Target, the UPF0033 domain-containing protein (the sequence may be one domain of it): MSPIEISCIGETCITEHIVKFRNAYNKAKPGEIFILVGDNELGKKEILKAAEFMGIEIVEIKDSNNQWTIKFRKG
Starting binder, a 71-residue minibinder: QSRREIERAFREIKRELKDIIKTSKSDKKRWNSAASLVIAEKVEEQVLNGKIDLKEGRRKFKAEIKELRAQ

Backbone model:
């Protein structure tokens, strides 16, 4: 089964980035990997801050082709 | 407005939000508090950098929280 992946590509609302992050987290089962993809650097920054505050594990961060991919693990 | 005054203005609300994130049993409350804390840090940085003054910062924080909760 592929990990849950939620796209923020084209999203300009910064707060919506956090909402999508929360929704992806809630869809994942304990122990599962989930992924966010996007192209807004301020949105990326806000997601990473929210992850820090919530104590959510960041497995991998990739930047390629003006897009970022962040892989999380639901603990 | 001094750095110390600005930091004091945000200190209590940031502490309260961090406590909710750590202790609340409600995922909704924890996520709302985390989003609010992101906003608080953003606004505090803008005030500290002189982009807006403290009065405007307080107004902006309240407005962004209201908008967040409307979603």

Every structure and every verdict on binding below was computed from a modelled interface; nothing was measured in a laboratory.

## Trial 1: D19E + E41L + Q46E

The first candidate carried three replacements, D19E on helix 1 and E41L and Q46E on helix 2. Under D19E + E41L + Q46E, binding to the target was predicted to be unaffected, so the starting design remained the incumbent, the best design so far. Binder residues 19 and 46 had no steady contact with the target before or after. Residue 41 lay against target F53 both as glutamate and as leucine. Leucine is the more natural partner for a phenylalanine ring, but the exchange brought no new contact, which may be why the prediction barely moved.

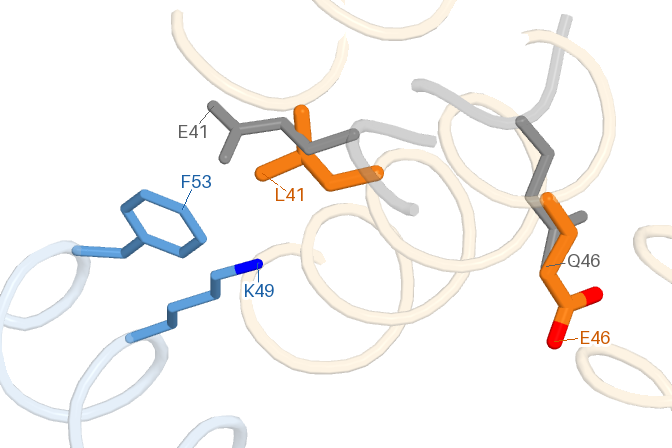
Close-up of E41L and Q46E near target K49 and F53, with the old side chains in gray, the new ones in orange and the target's residues in blue. Only one of the repeated predictions is pictured each time, with dashes for its possible hydrogen bonds; the text counts only contacts that most of the models share.

## Trial 2: K28R

The next candidate made one replacement on helix 2, lysine to arginine at position 28. What happened to binding with K28R was that it stayed put, as far as the model could tell, and the incumbent was kept. Neither side chain held a steady contact with the target. Both are long and positively charged, so the swap probably changed little that the target could sense.

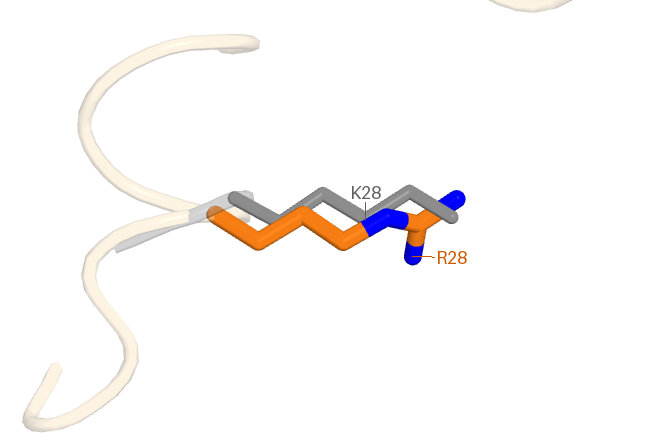
Close-up of K28R, with no target residue close enough to be drawn.

## Trial 3: R3K

This candidate changed arginine to lysine at position 3, on helix 1. R3K had no predicted effect on binding, and the incumbent stayed. Like residue 28, residue 3 had no steady contact with the target in either form. The positive charge was also preserved, so there was little reason to expect a shift.

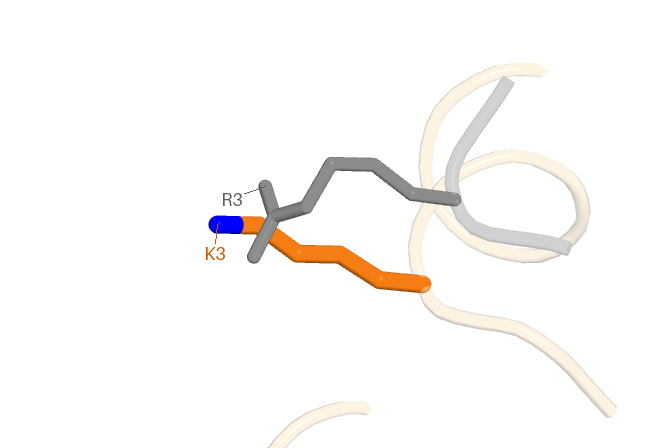
Close-up of R3K, with no target residue close enough to be drawn.

## Trial 4: A35L

Here the small alanine at position 35, on helix 2, became leucine. Under A35L, binding to the target was predicted to be better, by a plain margin, and the candidate became the new incumbent. A35 had rested against target I18 alone; L35 kept that contact and added target R22. Elsewhere, binder Q71 came to lie against target V19, while I21 lost its contact with target M54. Because this was a single replacement, the gain belongs to it. The likely reason is size: leucine offers more nonpolar surface than alanine.

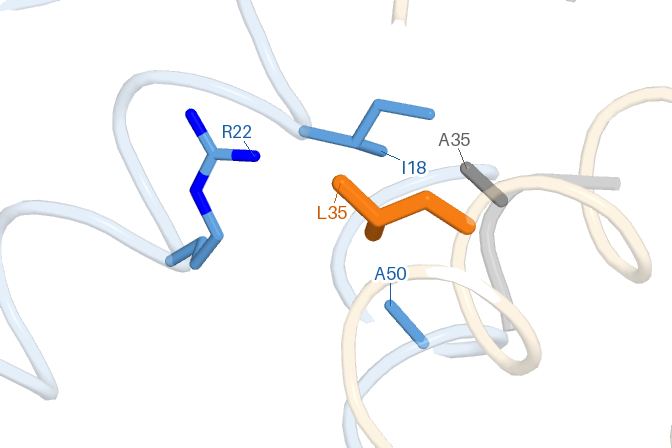
Close-up of A35L with target I18, R22 and A50.

## Trial 5: N32L + V38I + E64D

This candidate, built on the A35L design, combined N32L and V38I on helix 2 with E64D on helix 3. What happened to binding with N32L + V38I + E64D was that it was predicted to go down, and by a large amount, so the incumbent stood. V38 had touched target I18, E46, K49, A50 and F53; I38 kept I18, E46 and F53 but lost K49 and A50. The faint contacts of N32 with target R22 and of E64 with target T15 also vanished, as did those of L35 with R22, E41 with F53 and Q71 with V19. In return, I21 regained M54, and the R30 side chain formed a hydrogen bond to the backbone of M54. Isoleucine is bulkier than valine and may have fitted less well, but the three replacements cannot be separated.

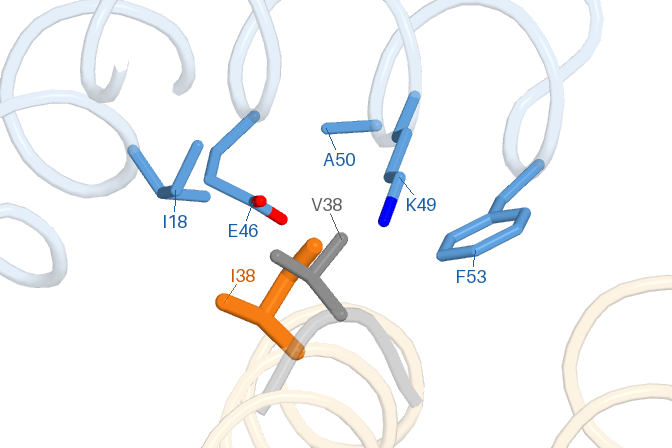
Close-up of V38I with target I18, E46, K49, A50 and F53.

## Trial 6: L68V

A single replacement followed on helix 3, leucine to valine at position 68. L68V had no predicted effect on binding, and the incumbent was retained. L68 made only light contact with target T15 and V19; V68 made equally light contact with both, and with target R22. Both side chains are nonpolar, which probably explains why one could stand in for the other.

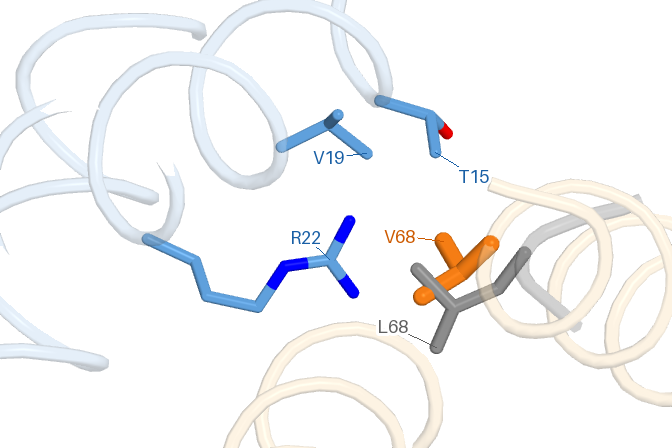
Close-up of L68V with target T15, V19 and R22.

## Trial 7: W31I + V38I + I39Y

This candidate carried three helix 2 replacements, W31I, V38I and I39Y. Under W31I + V38I + I39Y, binding to the target was predicted to be far worse, and the incumbent held. W31 had covered target F21, R22, Y25, M54 and I56; I31 kept all but I56. I38 kept target E46, K49, A50 and F53 but lost I18, which Y39 now touched more firmly than I39 had. Two polar contacts appeared, a salt bridge from D27 to target K74 and a hydrogen bond from N32 to target R22, yet they did not rescue the prediction. Isoleucine lacks tryptophan's broad aromatic surface, a plausible part of the loss, though the trial does not isolate it.

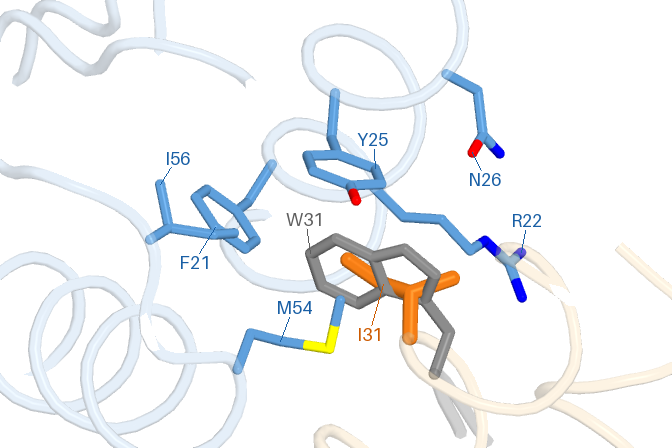
Close-up of W31I with target F21, R22, Y25, N26, M54 and I56.

## Trial 8: D27E + K42R + E56Q

The replacements here were D27E and K42R on helix 2 and E56Q on helix 3. What happened to binding with D27E + K42R + E56Q was that it was predicted to go up, plainly, and this candidate became the incumbent. D27 had lacked a steady target contact, while E27 lay against target Y25 and hydrogen-bonded to it. K42 had only grazed target I14, T15 and E46; R42 packed against I14 and E46, hydrogen-bonded to T15 and formed a salt bridge with E46. Position 56 was idle in both forms, and E41 lost its contact with F53. Opposite charges at binder R42 and target E46 offer a likely reason for the gain, but the credit remains shared.

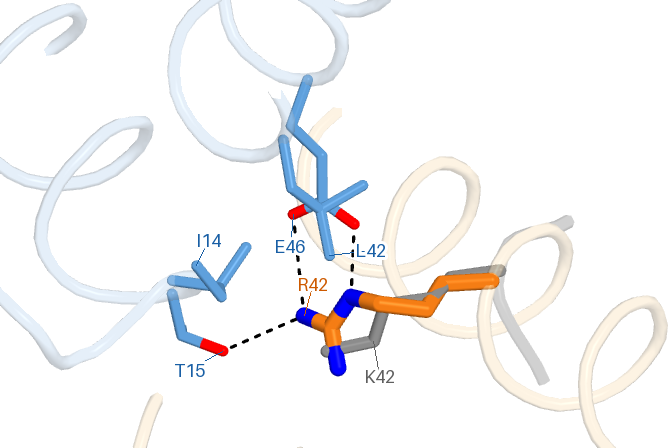
Close-up of K42R with target I14, T15, L42 and E46.

## Trial 9: L68N

Position 68 was tried again, this time as asparagine on the new incumbent. L68N weakened binding in the prediction, by a plain margin, and was not carried forward. L68 had lightly touched target V19 and R22; N68 instead settled against T15. Around it, L35 exchanged R22 for T15, E27 lost its packing on Y25, R42 lost its hydrogen bond to T15, and I21 gained M54. As this was the only replacement, the drop belongs to it. A polar amide probably suits the neighborhood of V19 less well than a nonpolar side chain.

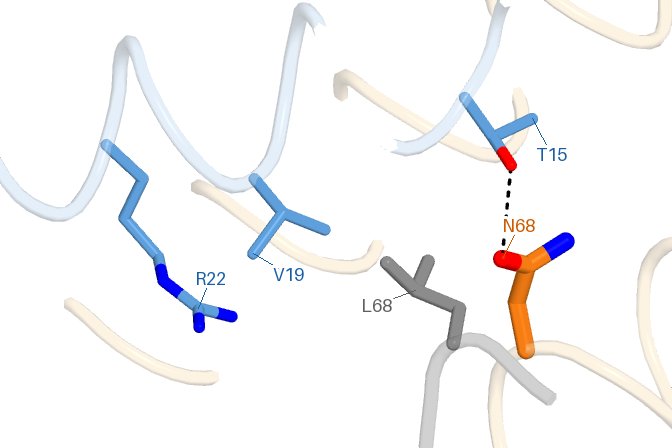
Close-up of L68N with target T15, V19 and R22.

## Trial 10: W31Q + V38L + R42D

Three contacting residues on helix 2 changed together: W31Q, V38L and R42D. Under W31Q + V38L + R42D, binding to the target was predicted to be far worse, and the incumbent remained. The model did not settle on a trustworthy placement for this candidate, so its new contacts cannot be read. At stake were W31's contacts with target F21, R22, Y25, M54 and I56, V38's with I18, E46, K49, A50 and F53, and R42's with I14, T15 and E46. Aspartate would put a negative charge where arginine had faced the negative E46, one possible cause among three.

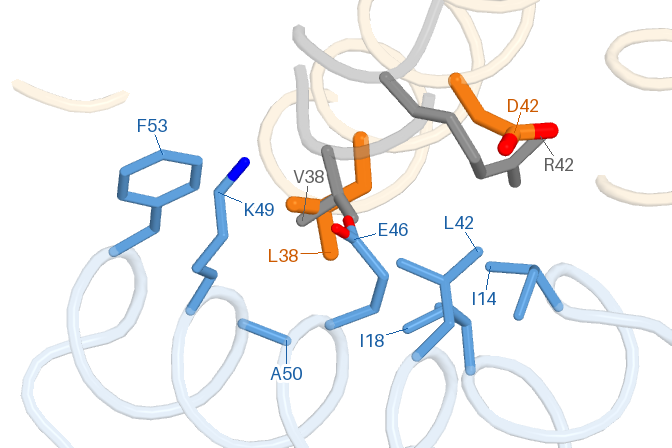
Close-up of V38L and R42D with target I14, I18, L42, E46, K49, A50 and F53.

## Trial 11: E27P + W31E + E41K

This candidate replaced three more helix 2 residues, with E27P, W31E and E41K. What happened to binding with E27P + W31E + E41K was that it was predicted to go down sharply, so the incumbent was kept. P27 lost both the packing and the hydrogen bond to target Y25. E31 kept target R22 and M54 and gained a hydrogen bond to N26, but lost F21, Y25 and I56. K41 gave up E41's salt bridge with target K49 and lay against F53. Elsewhere, R30 lost M54 and R42 its hydrogen bond to T15, while A34 gained F53 and the backbone of L68 hydrogen-bonded to R22. A charged glutamate is a poor substitute for tryptophan among nonpolar and aromatic neighbors, which may account for some of the fall.

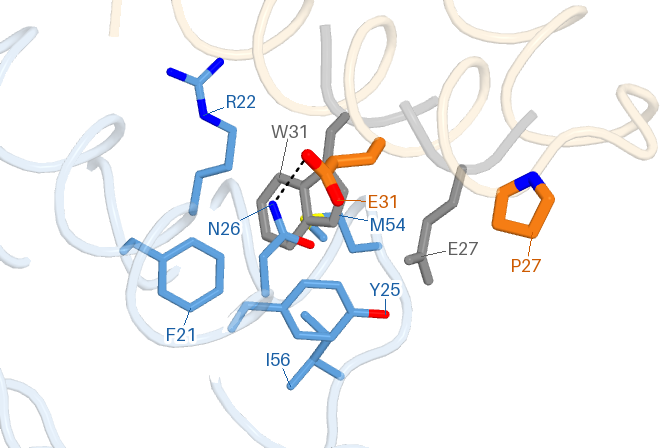
Close-up of W31E and E27P with target F21, R22, Y25, N26, M54 and I56.

## Trial 12: I21V + L37Y + Q71F

The replacements were I21V on helix 1, L37Y on helix 2 and Q71F in the loop at the binder's end. I21V + L37Y + Q71F weakened binding, according to the prediction, by a plain margin, and the incumbent stayed. V21 and Y37 both kept their predecessors' contact with target F53, but F71 lost Q71's contact with V19. K18 newly reached F53, and I39 reached I18. The contacts do not clearly explain the result or show which replacement was responsible.

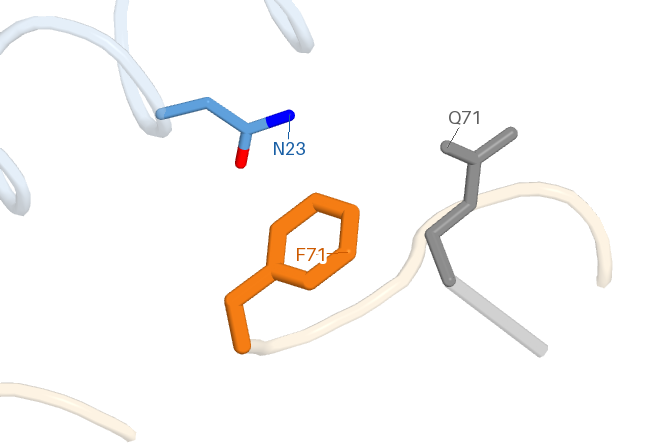
Close-up of Q71F near target N23, with the old binder laid onto the new pose.

## Trial 13: N32F + E41L + E67F

This candidate joined N32F and E41L on helix 2 with E67F on helix 3. Under N32F + E41L + E67F, binding to the target was predicted to be better, again plainly, and it became the incumbent. F32 lost N32's faint touch on target R22. L41 exchanged E41's salt bridge with target K49 for packing against F53. F67 lay against target T15, where E67 had made no steady contact. The added nonpolar contact may have helped, but no single replacement can claim the gain.

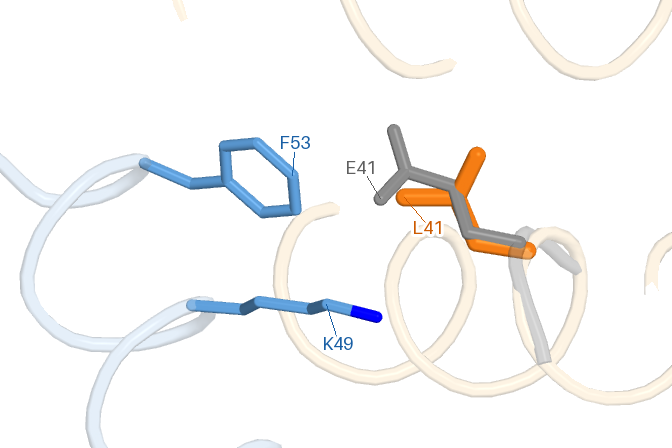
Close-up of E41L with target K49 and F53.

## Trial 14: L68I

Position 68 returned as a single replacement, leucine to isoleucine. What happened to binding with L68I was that it stayed put in the prediction, leaving the incumbent in place. L68 had lightly touched target V19 and R22; I68 did the same and also brushed T15. The two side chains are similar in size and equally nonpolar, a likely reason for the tie.

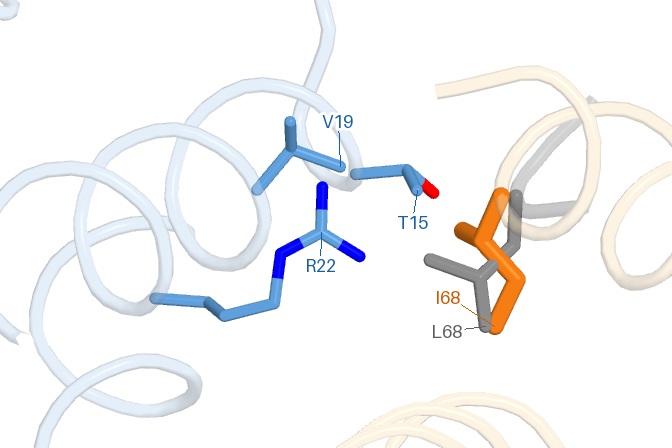
Close-up of L68I with target T15, V19 and R22.

## Trial 15: L41W + E64V + L68N

This candidate combined L41W on helix 2 with E64V and L68N on helix 3. L41W + E64V + L68N weakened binding greatly in the prediction, and the incumbent stood. W41 still lay against target F53. V64 lost E64's hydrogen bond to target T15, and N68 merely brushed T15, giving up V19 and R22. E27 lost both its contacts with Y25, and L35 traded R22 for T15, while I21 gained M54. Valine's side chain cannot hydrogen-bond, so the loss at position 64 may have contributed, alongside the asparagine that had already scored poorly alone.

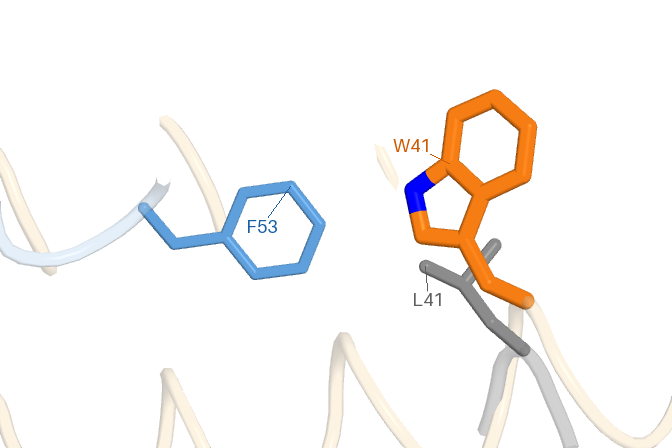
Close-up of L41W with target F53.

## Trial 16: R30A

Arginine 30, on helix 2, was cut back to alanine. Under R30A, binding to the target was predicted to be unaffected, and the incumbent was retained. Both R30 and the much smaller A30 lay against target M54. The contact evidently did not depend on arginine's charge, which may be why its removal cost nothing.

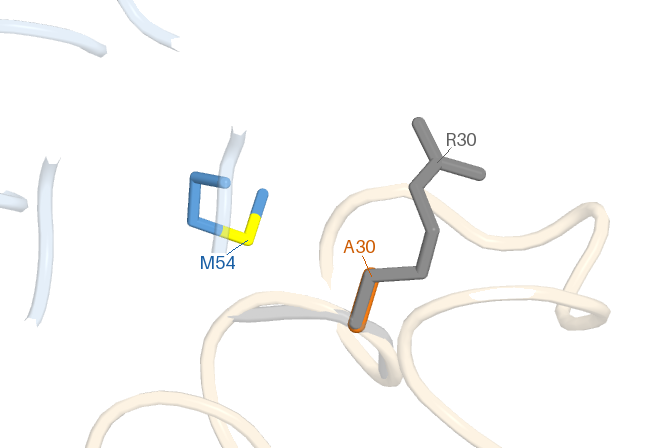
Close-up of R30A with target M54.

## Trial 17: W31Y + L37M + R42V

The last candidate made three helix 2 replacements, W31Y, L37M and R42V. What happened to binding with W31Y + L37M + R42V was that it was predicted to go far down, so the incumbent was kept. No dependable placement emerged, and the new contacts are therefore unknown. The incumbent had relied on W31 across target F21, R22, Y25, M54 and I56, on L37 against F53, and on R42 at I14, T15 and E46. Uncharged valine cannot form a salt bridge with E46, one plausible contributor among three.

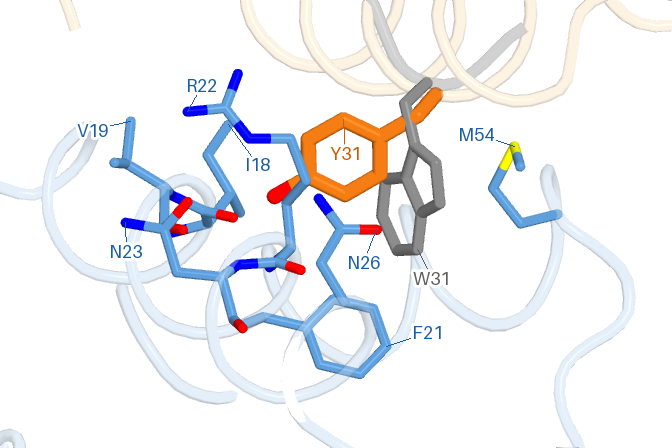
Close-up of W31Y with target I18, V19, F21, R22, N23, N26 and M54, the variant laid onto the earlier design's pose.

## The final design

The overall best was the candidate from trial 13, predicted to bind far better than the start. It carried D27E, N32F, A35L, E41L, K42R, E56Q and E67F.

Final binder: QSRREIERAFREIKRELKDIIKTSKSEKKRWFSALSLVIALRVEEQVLNGKIDLKQGRRKFKAEIKFLRAQ

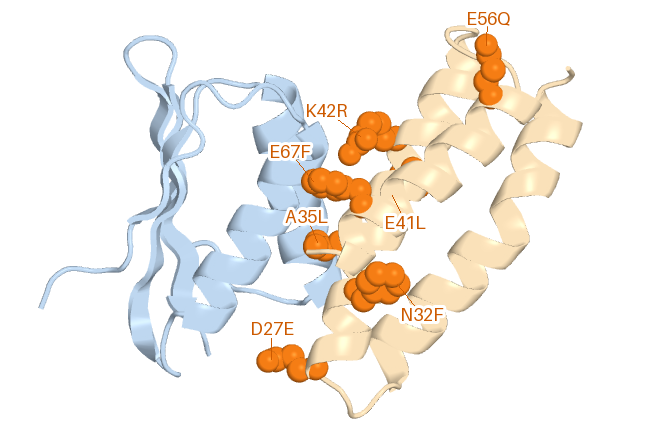
The whole final complex, with the target in pale blue, the binder in pale orange and the side chains that differ from the start as orange spheres.

## What this target wants from a binder

The predictions favor a helix 2 that presents a mostly nonpolar face, with a few well-placed charges. At its center, W31 spans target F21, R22, Y25, M54 and I56, and V38 meets I18, E46, K49, A50 and F53. Every candidate that altered either residue fell far, even when the new side chain was also aromatic or aliphatic. Those changes always came in company, so keeping both is prudent rather than proven.

The clearest single lesson is at position 35, where leucine outdid alanine beside I18 and R22. Position 68 wants a nonpolar side chain: leucine, valine and isoleucine were interchangeable, while asparagine was worse on its own.

Other preferences are less certain. Arginine at 42 suits the negative E46, and glutamate at 27 suits Y25; both arrived in a successful group, and candidates that removed them fared badly. Leucine at 41 and phenylalanine at 67 offer nonpolar contact with F53 and T15, but E41L was also part of a group that changed nothing. Glutamate at 64 can hydrogen-bond to T15, and I21 and L37 both meet F53; all three are best left alone until tested singly.

Position 30 tolerates alanine, and conservative swaps at 3 and 28, away from the target, gained nothing. The predictions advise against polar or charged substitutes for W31, an amide at 68, and loss of the positive charge at 42.